# Designing an antibody Fv against a Micromonospora flavin reductase

The starting design is an antibody Fv modelled against a flavin reductase from Micromonospora, where it sits across an arginine-rich surface of loops and helices.

Target: MADAVIHAPTRPTWLCRACGSPWPCLTRKRQLKVLFQCDAVRMRRHLVRYLADASADLGESSTRQLTERLLGWCDRPLPRPP

Starting design: VH: EVQLVQSGAELKKPGESLKISCKASGYRFTYFDIVWVRQMPGEGLEWMGSIDTGTSYTRYSLSFEGRVTFSVDKSTTTAYLQWSSLKVSDSAIYYCARWTPGPDIDANGDPWGQGTLVTVSS VL: DIVMTQSPSSLSASVGDRVTITCRASQSTISEVNWYQQKPGKAPKVLIYADDFLQSGIPSRFSGSGSGSHFTLTISSLQPEDFATYYCQETFNSSSYTFGQGTKVEIK

Computed backbone of the complex, before any changes:
Amino acid sequence: MADAVIHAPTRPTWLCRACGSPWPCLTRKRQLKVLFQCDAVRMRRHLVRYLADASADLGESSTRQLTERLLGWCDRPLPRPP
Amino acid sequence: EVQLVQSGAELKKPGESLKISCKASGYRFTYFDIVWVRQMPGEGLEWMGSIDTGTSYTRYSLSFEGRVTFSVDKSTTTAYLQWSSLKVSDSAIYYCARWTPGPDIDANGDPWGQGTLVTVSS
Amino acid sequence: DIVMTQSPSSLSASVGDRVTITCRASQSTISEVNWYQQKPGKAPKVLIYADDFLQSGIPSRFSGSGSGSHFTLTISSLQPEDFATYYCQETFNSSSYTFGQGTKVEIK
């Protein structure tokens, strides 16, 4: 198989397709930090393009809460793996 | 091997319905979207839209909304593109592609199907 | 909708030349750009995704750069197998994902 395990969002629910957790799940956050070499500015720039889609799909989420969910983790350390 | 194999060429008349297929193999079908792209003869690529293969959630470009329908059959890992009433202007090659939603290797098409030629003429 | 305009529409170059293709978005956007190669009679193939990430299996002579409204694909040393049409694609809102009109590269 040429592909890694994909932890992408499900529409319109925005749950992780692989693990069922709210997207982005912890696994995806780790993948993104590796890919962007922990550059929070680049990660946020990339992820903000999903904010409008997620807001439309989820309907009643506050902009603050959704922004925190999608972007707020970018400049913080992640929990260690168990 | 990851593959998308599309159904064969179609010769149709205006007003007829048509459903073409895109059979996926070699990967977890519900982990990726399927997208459809049109290429009119001698022209460039046009995004038609996408379908989430797990939920059947669809997004159509404005040019195609209301003109085509996307669907999937998870049991056969097959995506479908369908017209209820073809026009001569629908004559084109139609590609499906596996589409990864997400921020890094996502939002790109890899692989693509081989294309299905649809010819609509009186 | 975002219009993606490629420059040039076509070009001729010699083997070994550095080739640059540009793609300009009609709006300054936070979108990212993919680049595709298509040879006659074949499906497109992704070269570059998210502006500058090289797809697995694509030669390192291909590179992407740019942000906002101006993006480039560069072929550092053109090879005979690079004769093809190249497309950019914006990935801003999943309802549009517009392609550029294409750039045909011919080998002199």

Numbering is sequential along each chain. Binder residues always carry VH or VL, and residues without a prefix belong to the target. The structures and binding effects here are all computed, and only experiments could confirm them.

On the target's loops, VH Asp33 and VH Asp52 form salt bridges with Arg17, while VH Tyr57 lies against Arg11 and Pro12. CDR-H3 reaches the helices, setting VH Pro103 among Trp23, Leu32, His46 and Tyr50. The VL loops meet Phe36, Arg42, His46, Val48 and Arg49. Each step alters the best design so far, called the template, and is judged against it.

1. What happens when VH Asp104Asn takes a charge out of CDR-H3? Predicted binding is about the same, and the template stays. The aspartate pairs with Arg28 and touches Leu35 and His46, whereas asparagine finds no lasting partner. A new contact between VH Ile105 and His46 may offset the loss, so a salt bridge need not be indispensable.

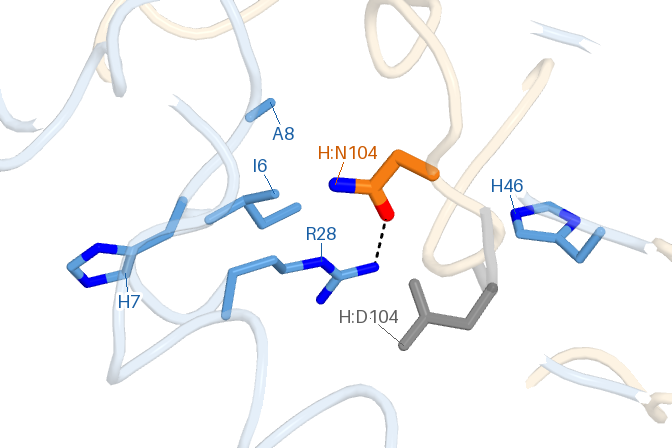
VH Asp104Asn near Arg28 and His46, with the old binder laid onto the new pose, the old side chain gray, the new one orange and target residues blue. In every panel, a dashed line is a polar contact in that particular model; the discussion ignores those that don't recur across predictions.

2. Does it matter if VH Phe32Leu trades a ring for a branched chain in CDR-H1? The substitution is computed to be highly favorable and joins the template. Leucine still rests on Ile6, and its backbone now hydrogen-bonds to Arg17. The whole pose shifts, bringing VH Tyr31 against Arg17 and adding backbone hydrogen bonds from VH Pro101 to Tyr50 and from VL Ala50 to Arg42. The smaller side chain probably lets the Fv settle more closely.

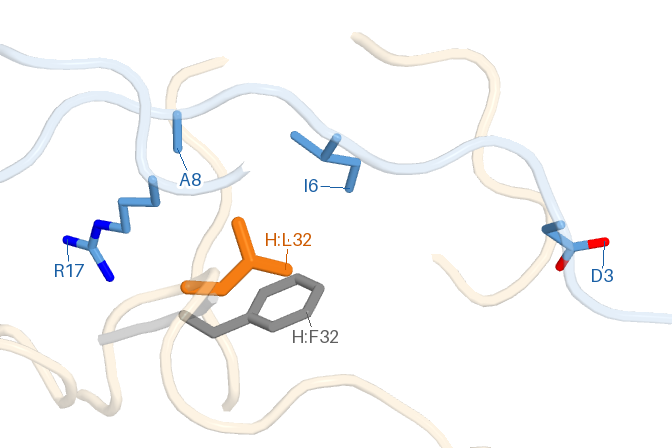
VH Phe32Leu with Ile6, Ala8 and Arg17.

3. How does CDR-H2 take VH Thr55His? This variant is predicted to bind more weakly and is set aside. Threonine hydrogen-bonds to the backbone of Arg11, while histidine leans on Thr10 instead. Although VH Thr53 gains a bond to Arg17, the short hydroxyl side chain seems better matched to the exposed loop backbone.

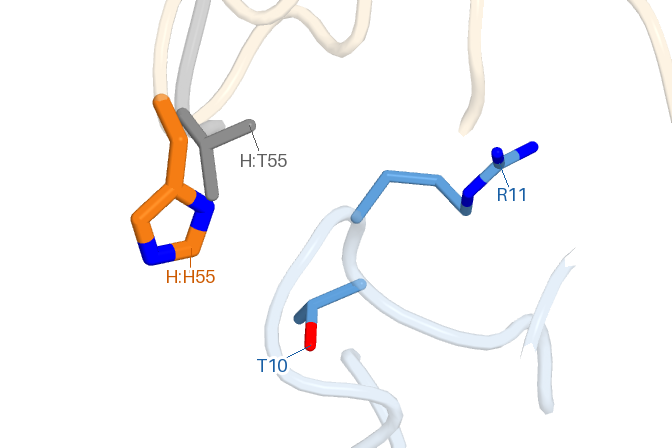
VH Thr55His beside Thr10 and Arg11.

4. What about VH Tyr57Glu, which puts an acid in the same loop? It is expected to hurt greatly, so tyrosine stays. The ring covers Arg11 and Pro12, and the tyrosine also hydrogen-bonds to Asp57. The variant cannot be placed reliably on the target, so its contacts are unknown, but losing that broad packing surface is a likely cause.

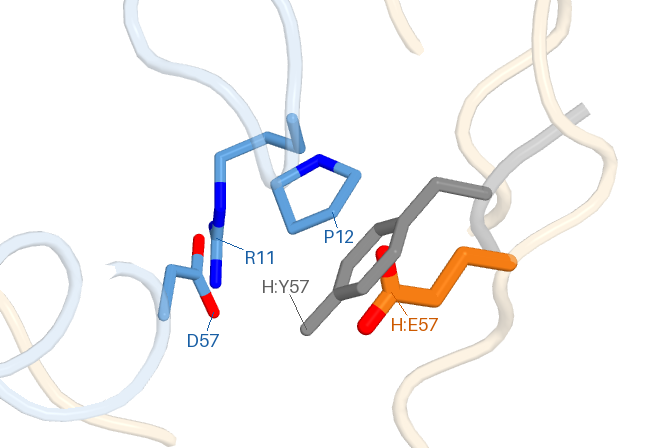
VH Tyr57Glu with Arg11, Pro12 and Asp57.

5. What comes of adding a side chain to CDR-H2 with VH Gly54Gln? The design is predicted to bind more tightly and becomes the template. Glycine has no stable contact, whereas glutamine lies along Arg17 and hydrogen-bonds to its backbone. It appears to extend the hold on a residue the binder already grips by charge.

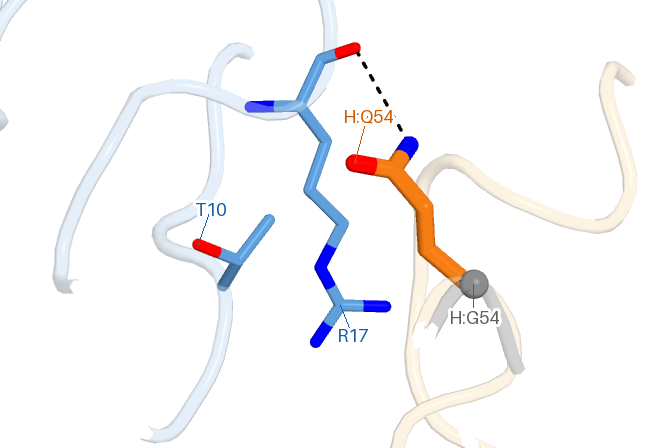
VH Gly54Gln near Thr10 and Arg17.

6. How does an extra acid in CDR-L1, VL Ser31Asp, fare? It is computed to be unfavorable and is dropped. A backbone hydrogen bond with Arg45 gives way to a salt bridge with the same residue, and VH Gly102 gains a backbone bond to Tyr50. These contacts do not explain the decline, though stripping water from a carboxylate can cost more than an ion pair returns.

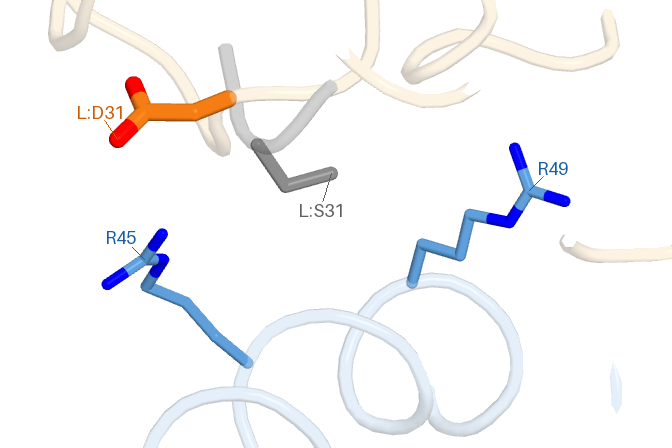
VL Ser31Asp with Arg45 and Arg49.

7. What do VH Arg28Ser/Thr100Leu/Ile105Pro do together? The set is expected to help, and all three enter the template. In CDR-H1, VH position 28 has no lasting contact before or after. In CDR-H3, VH Leu100 meets Ala8 where threonine met Ile6, and VH Pro105 only grazes Leu35, as isoleucine did. VH Pro103 gains packing against Leu32 and Leu35, while VH Leu32 loses its packing on Ile6 and VH Asp52 its packing on Arg17. Better seating of CDR-H3 is plausible, but no single substitution can take the credit.

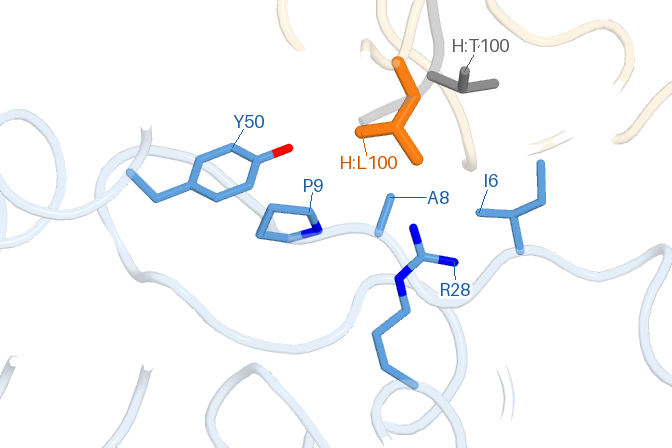
VH Thr100Leu among Ile6, Ala8 and Pro9.

8. Does VL Asp51Ser in CDR-L2 make a difference? The variant is predicted to bind far more weakly and is discarded. Aspartate only brushes Arg42, and serine holds nothing, so direct contacts hardly account for the size of the effect. Elsewhere some packing appears and some disappears, including that of VH Pro103 on Leu35. The negative charge may act at longer range on nearby arginines.

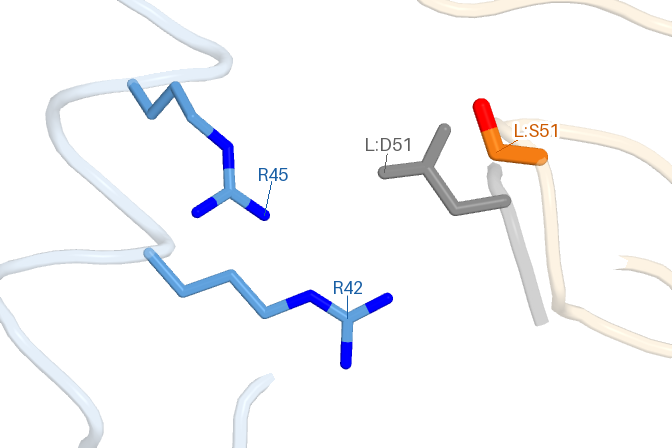
VL Asp51Ser near Arg42 and Arg45.

9. And if CDR-L3 receives VL Phe92Arg? The result is computed to be strongly unfavorable, and phenylalanine remains. Its ring lies over Val48 and Arg49. Arginine keeps touching Arg49 and bonds to its backbone, but gives up Val48, while VL packing on Arg45 and His46 also lapses. A positive charge probably suits this basic helix less well than a nonpolar ring does.

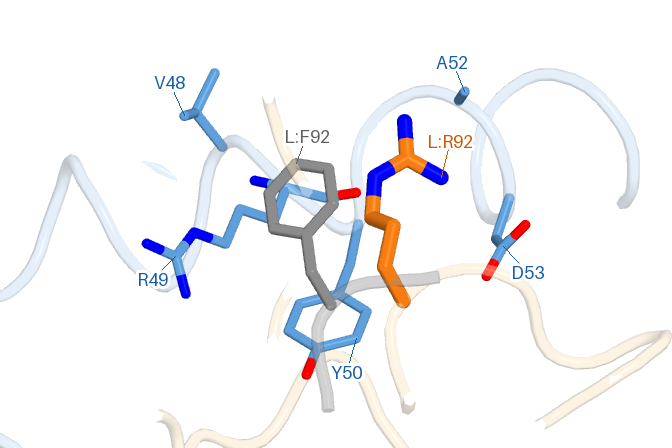
VL Phe92Arg with Val48, Arg49 and Asp53.

10. How does CDR-H3 respond to the larger ring of VH Pro103Phe? This is expected to hurt considerably and is not kept. Proline nestles against Leu32, Leu35 and Phe36. Phenylalanine retains only Leu35 of these, adding contact with His46 and a backbone bond to Arg28. The hydrophobic patch seems to favor proline's compact shape, or the backbone turn it imposes, over added bulk.

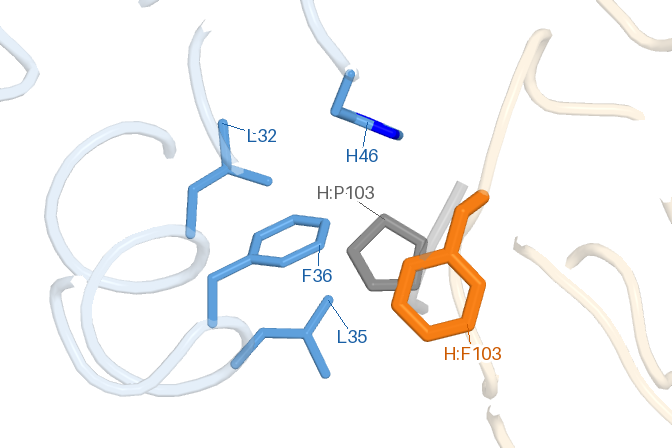
VH Pro103Phe among Leu32, Leu35, Phe36 and His46.

11. What follows from VH Gly102Asn next door? The Fv is predicted to bind much more weakly, leaving the template unchanged. Glycine scarcely reaches His46, while asparagine presses on His46 and Tyr50 and makes a backbone bond to the latter. However, the pose moves, and CDR-H2 loses contacts with Thr10, Arg11 and Arg17. Making room for a side chain here apparently disturbs another loop's grip.

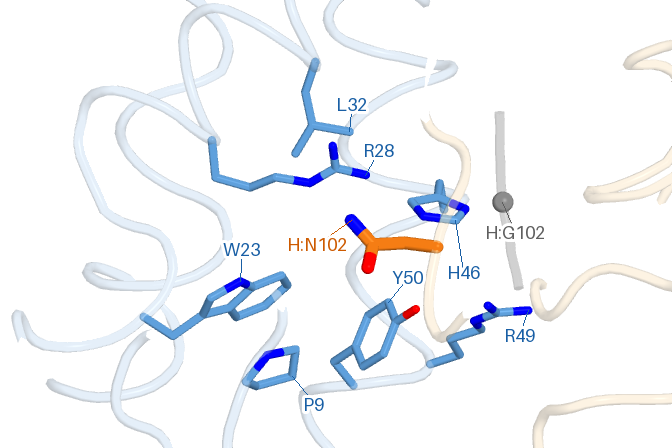
VH Gly102Asn near His46, Arg49 and Tyr50.

12. Where does reworking CDR-H2 with VH Asp52Glu/Gln54Trp/Thr55Glu lead? The combination is computed to be unfavorable, and none of it is retained. VH Glu52 preserves the salt bridge to Arg17, VH Trp54 covers Thr10 and Arg17, and VH Glu55 just skims Arg11. The hydrogen bonds these positions made to the backbone of Arg11 and Arg17 are gone. That loss may outweigh the new packing, though the substitutions cannot be judged separately.

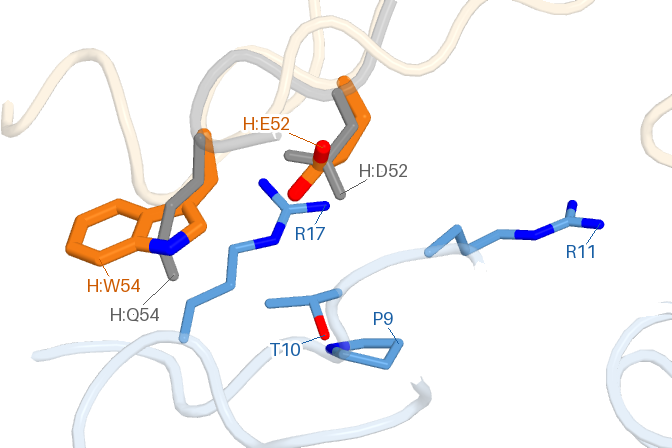
VH Asp52Glu/Gln54Trp with Thr10, Arg11 and Arg17.

13. What does a neutral amide do in VH Tyr57Gln? It is expected to hurt severely, and tyrosine again stays. In the template, tyrosine packs against Arg11 and Pro12 and hydrogen-bonds to Arg11 and Asp57, whereas the variant yields no trustworthy arrangement. Since glutamate and glutamine both fare badly, the missing tyrosine is a better explanation than an unwelcome charge.

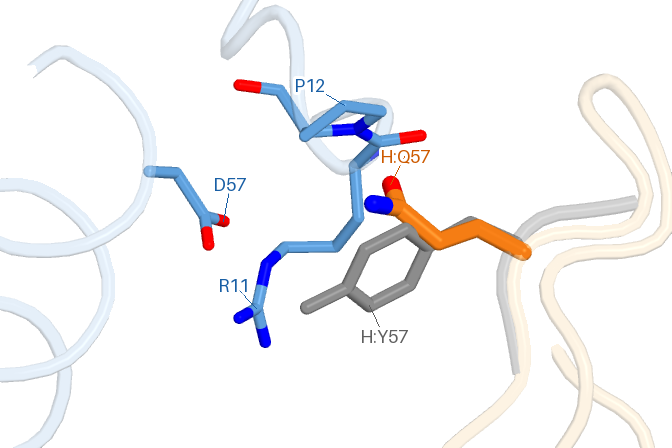
VH Tyr57Gln laid onto the earlier design's pose, beside Arg11, Pro12 and Asp57.

14. What if VH Pro101Met puts a flexible side chain into CDR-H3? This substitution is computed to be very unfavorable and is left out. Methionine keeps proline's contact with Arg49 and adds Tyr50, but VH Tyr57 loses its bond to Arg11 and VL Phe92 leaves Val48. Proline may matter mainly for holding the loop in shape.

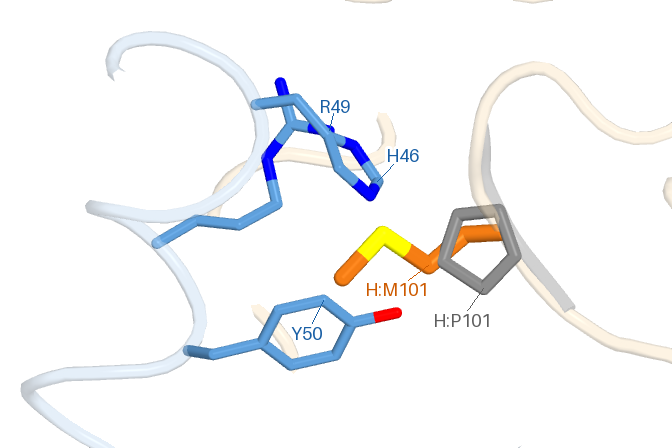
VH Pro101Met with His46, Arg49 and Tyr50.

15. How does a large aromatic group do in CDR-L2, as VL Asp51Trp? The design is predicted to bind far more weakly, so aspartate is kept. Tryptophan replaces a glancing contact with Arg42 by packing against Arg45, while VL Ala50 loses its bond to Arg42 and VL Phe92 its hold on Val48. Both a small and a large neutral replacement do poorly, which suggests that the charge itself matters.

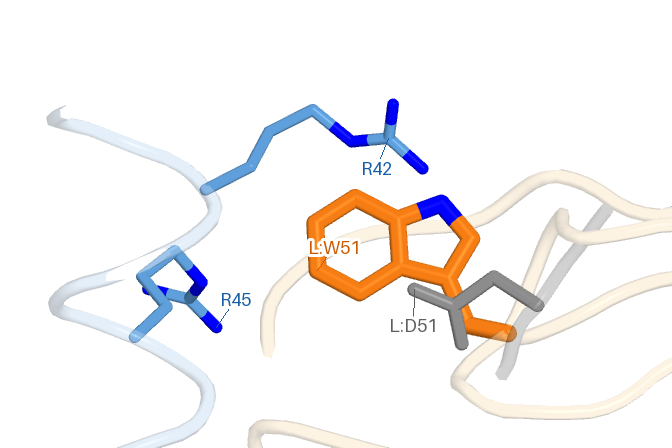
VL Asp51Trp beside Arg42 and Arg45.

16. What is the effect of a nonpolar swap in CDR-L1, VL Glu32Ile? It is expected to hurt a great deal, and the template stands. Glutamate hydrogen-bonds to His46 and forms a salt bridge with Arg49. Isoleucine touches both but can supply neither interaction, and VL contacts with Arg42 and Arg45 slip as well. This site appears to need a polar, probably acidic, partner.

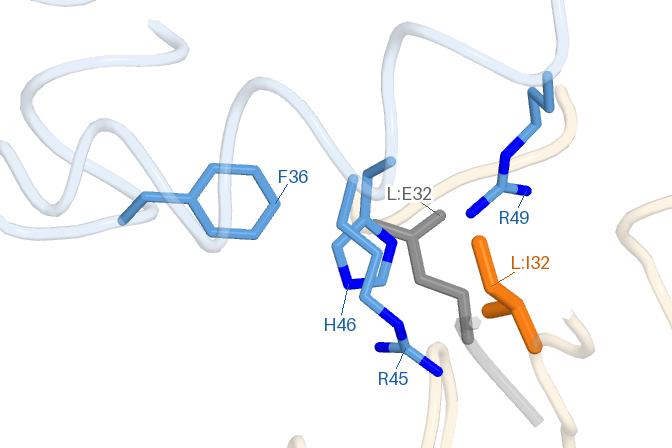
VL Glu32Ile with Arg45, His46 and Arg49.

The best design is the template formed at step 7, carrying VH Arg28Ser/Phe32Leu/Gly54Gln/Thr100Leu/Ile105Pro with VL unchanged. It is predicted to bind far more tightly than the start, and its interface is modelled with confidence.

Final design: VH: EVQLVQSGAELKKPGESLKISCKASGYSFTYLDIVWVRQMPGEGLEWMGSIDTQTSYTRYSLSFEGRVTFSVDKSTTTAYLQWSSLKVSDSAIYYCARWLPGPDPDANGDPWGQGTLVTVSS VL: DIVMTQSPSSLSASVGDRVTITCRASQSTISEVNWYQQKPGKAPKVLIYADDFLQSGIPSRFSGSGSGSHFTLTISSLQPEDFATYYCQETFNSSSYTFGQGTKVEIK

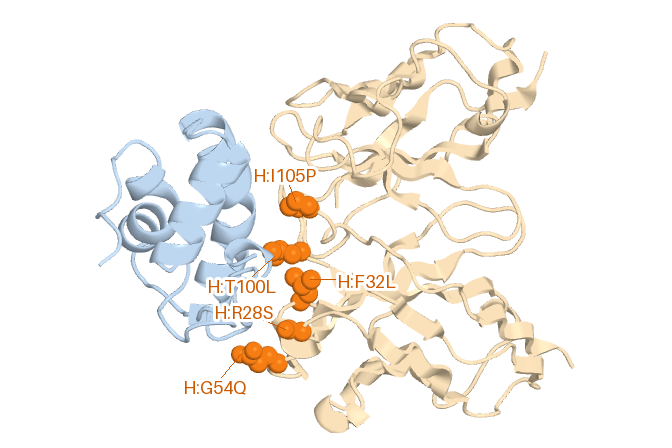
The whole final complex, with the target pale blue, the binder pale orange and the side chains that differ from the start as orange spheres.

So what does this target want from a binder? Along its loops, the predictions favor acids at VH 33 and 52 around Arg17, tyrosine at VH 57 over Arg11 and Pro12, and side chains that hydrogen-bond to the target's backbone, namely glutamine at VH 54 and threonine at VH 55. Leucine is strongly preferred to phenylalanine at VH 32.

Against the helices, they favor a compact proline, glycine, proline run at VH 101 to 103, ending on the patch of Leu32, Leu35 and Phe36. VH Ser28, VH Leu100 and VH Pro105 are supported only as a group. VL does best with glutamate at 32 for His46 and Arg49, aspartate at 51 near Arg42, and phenylalanine at 92 over Val48.

The predictions argue against enlarging that CDR-H3 run, replacing the rings at VH 57 or VL 92, removing the acids at VL 32 or 51, and trading bonds to the target's backbone for bulk. Even on this arginine-rich surface, an added salt bridge or packing contact has to be weighed against what it displaces.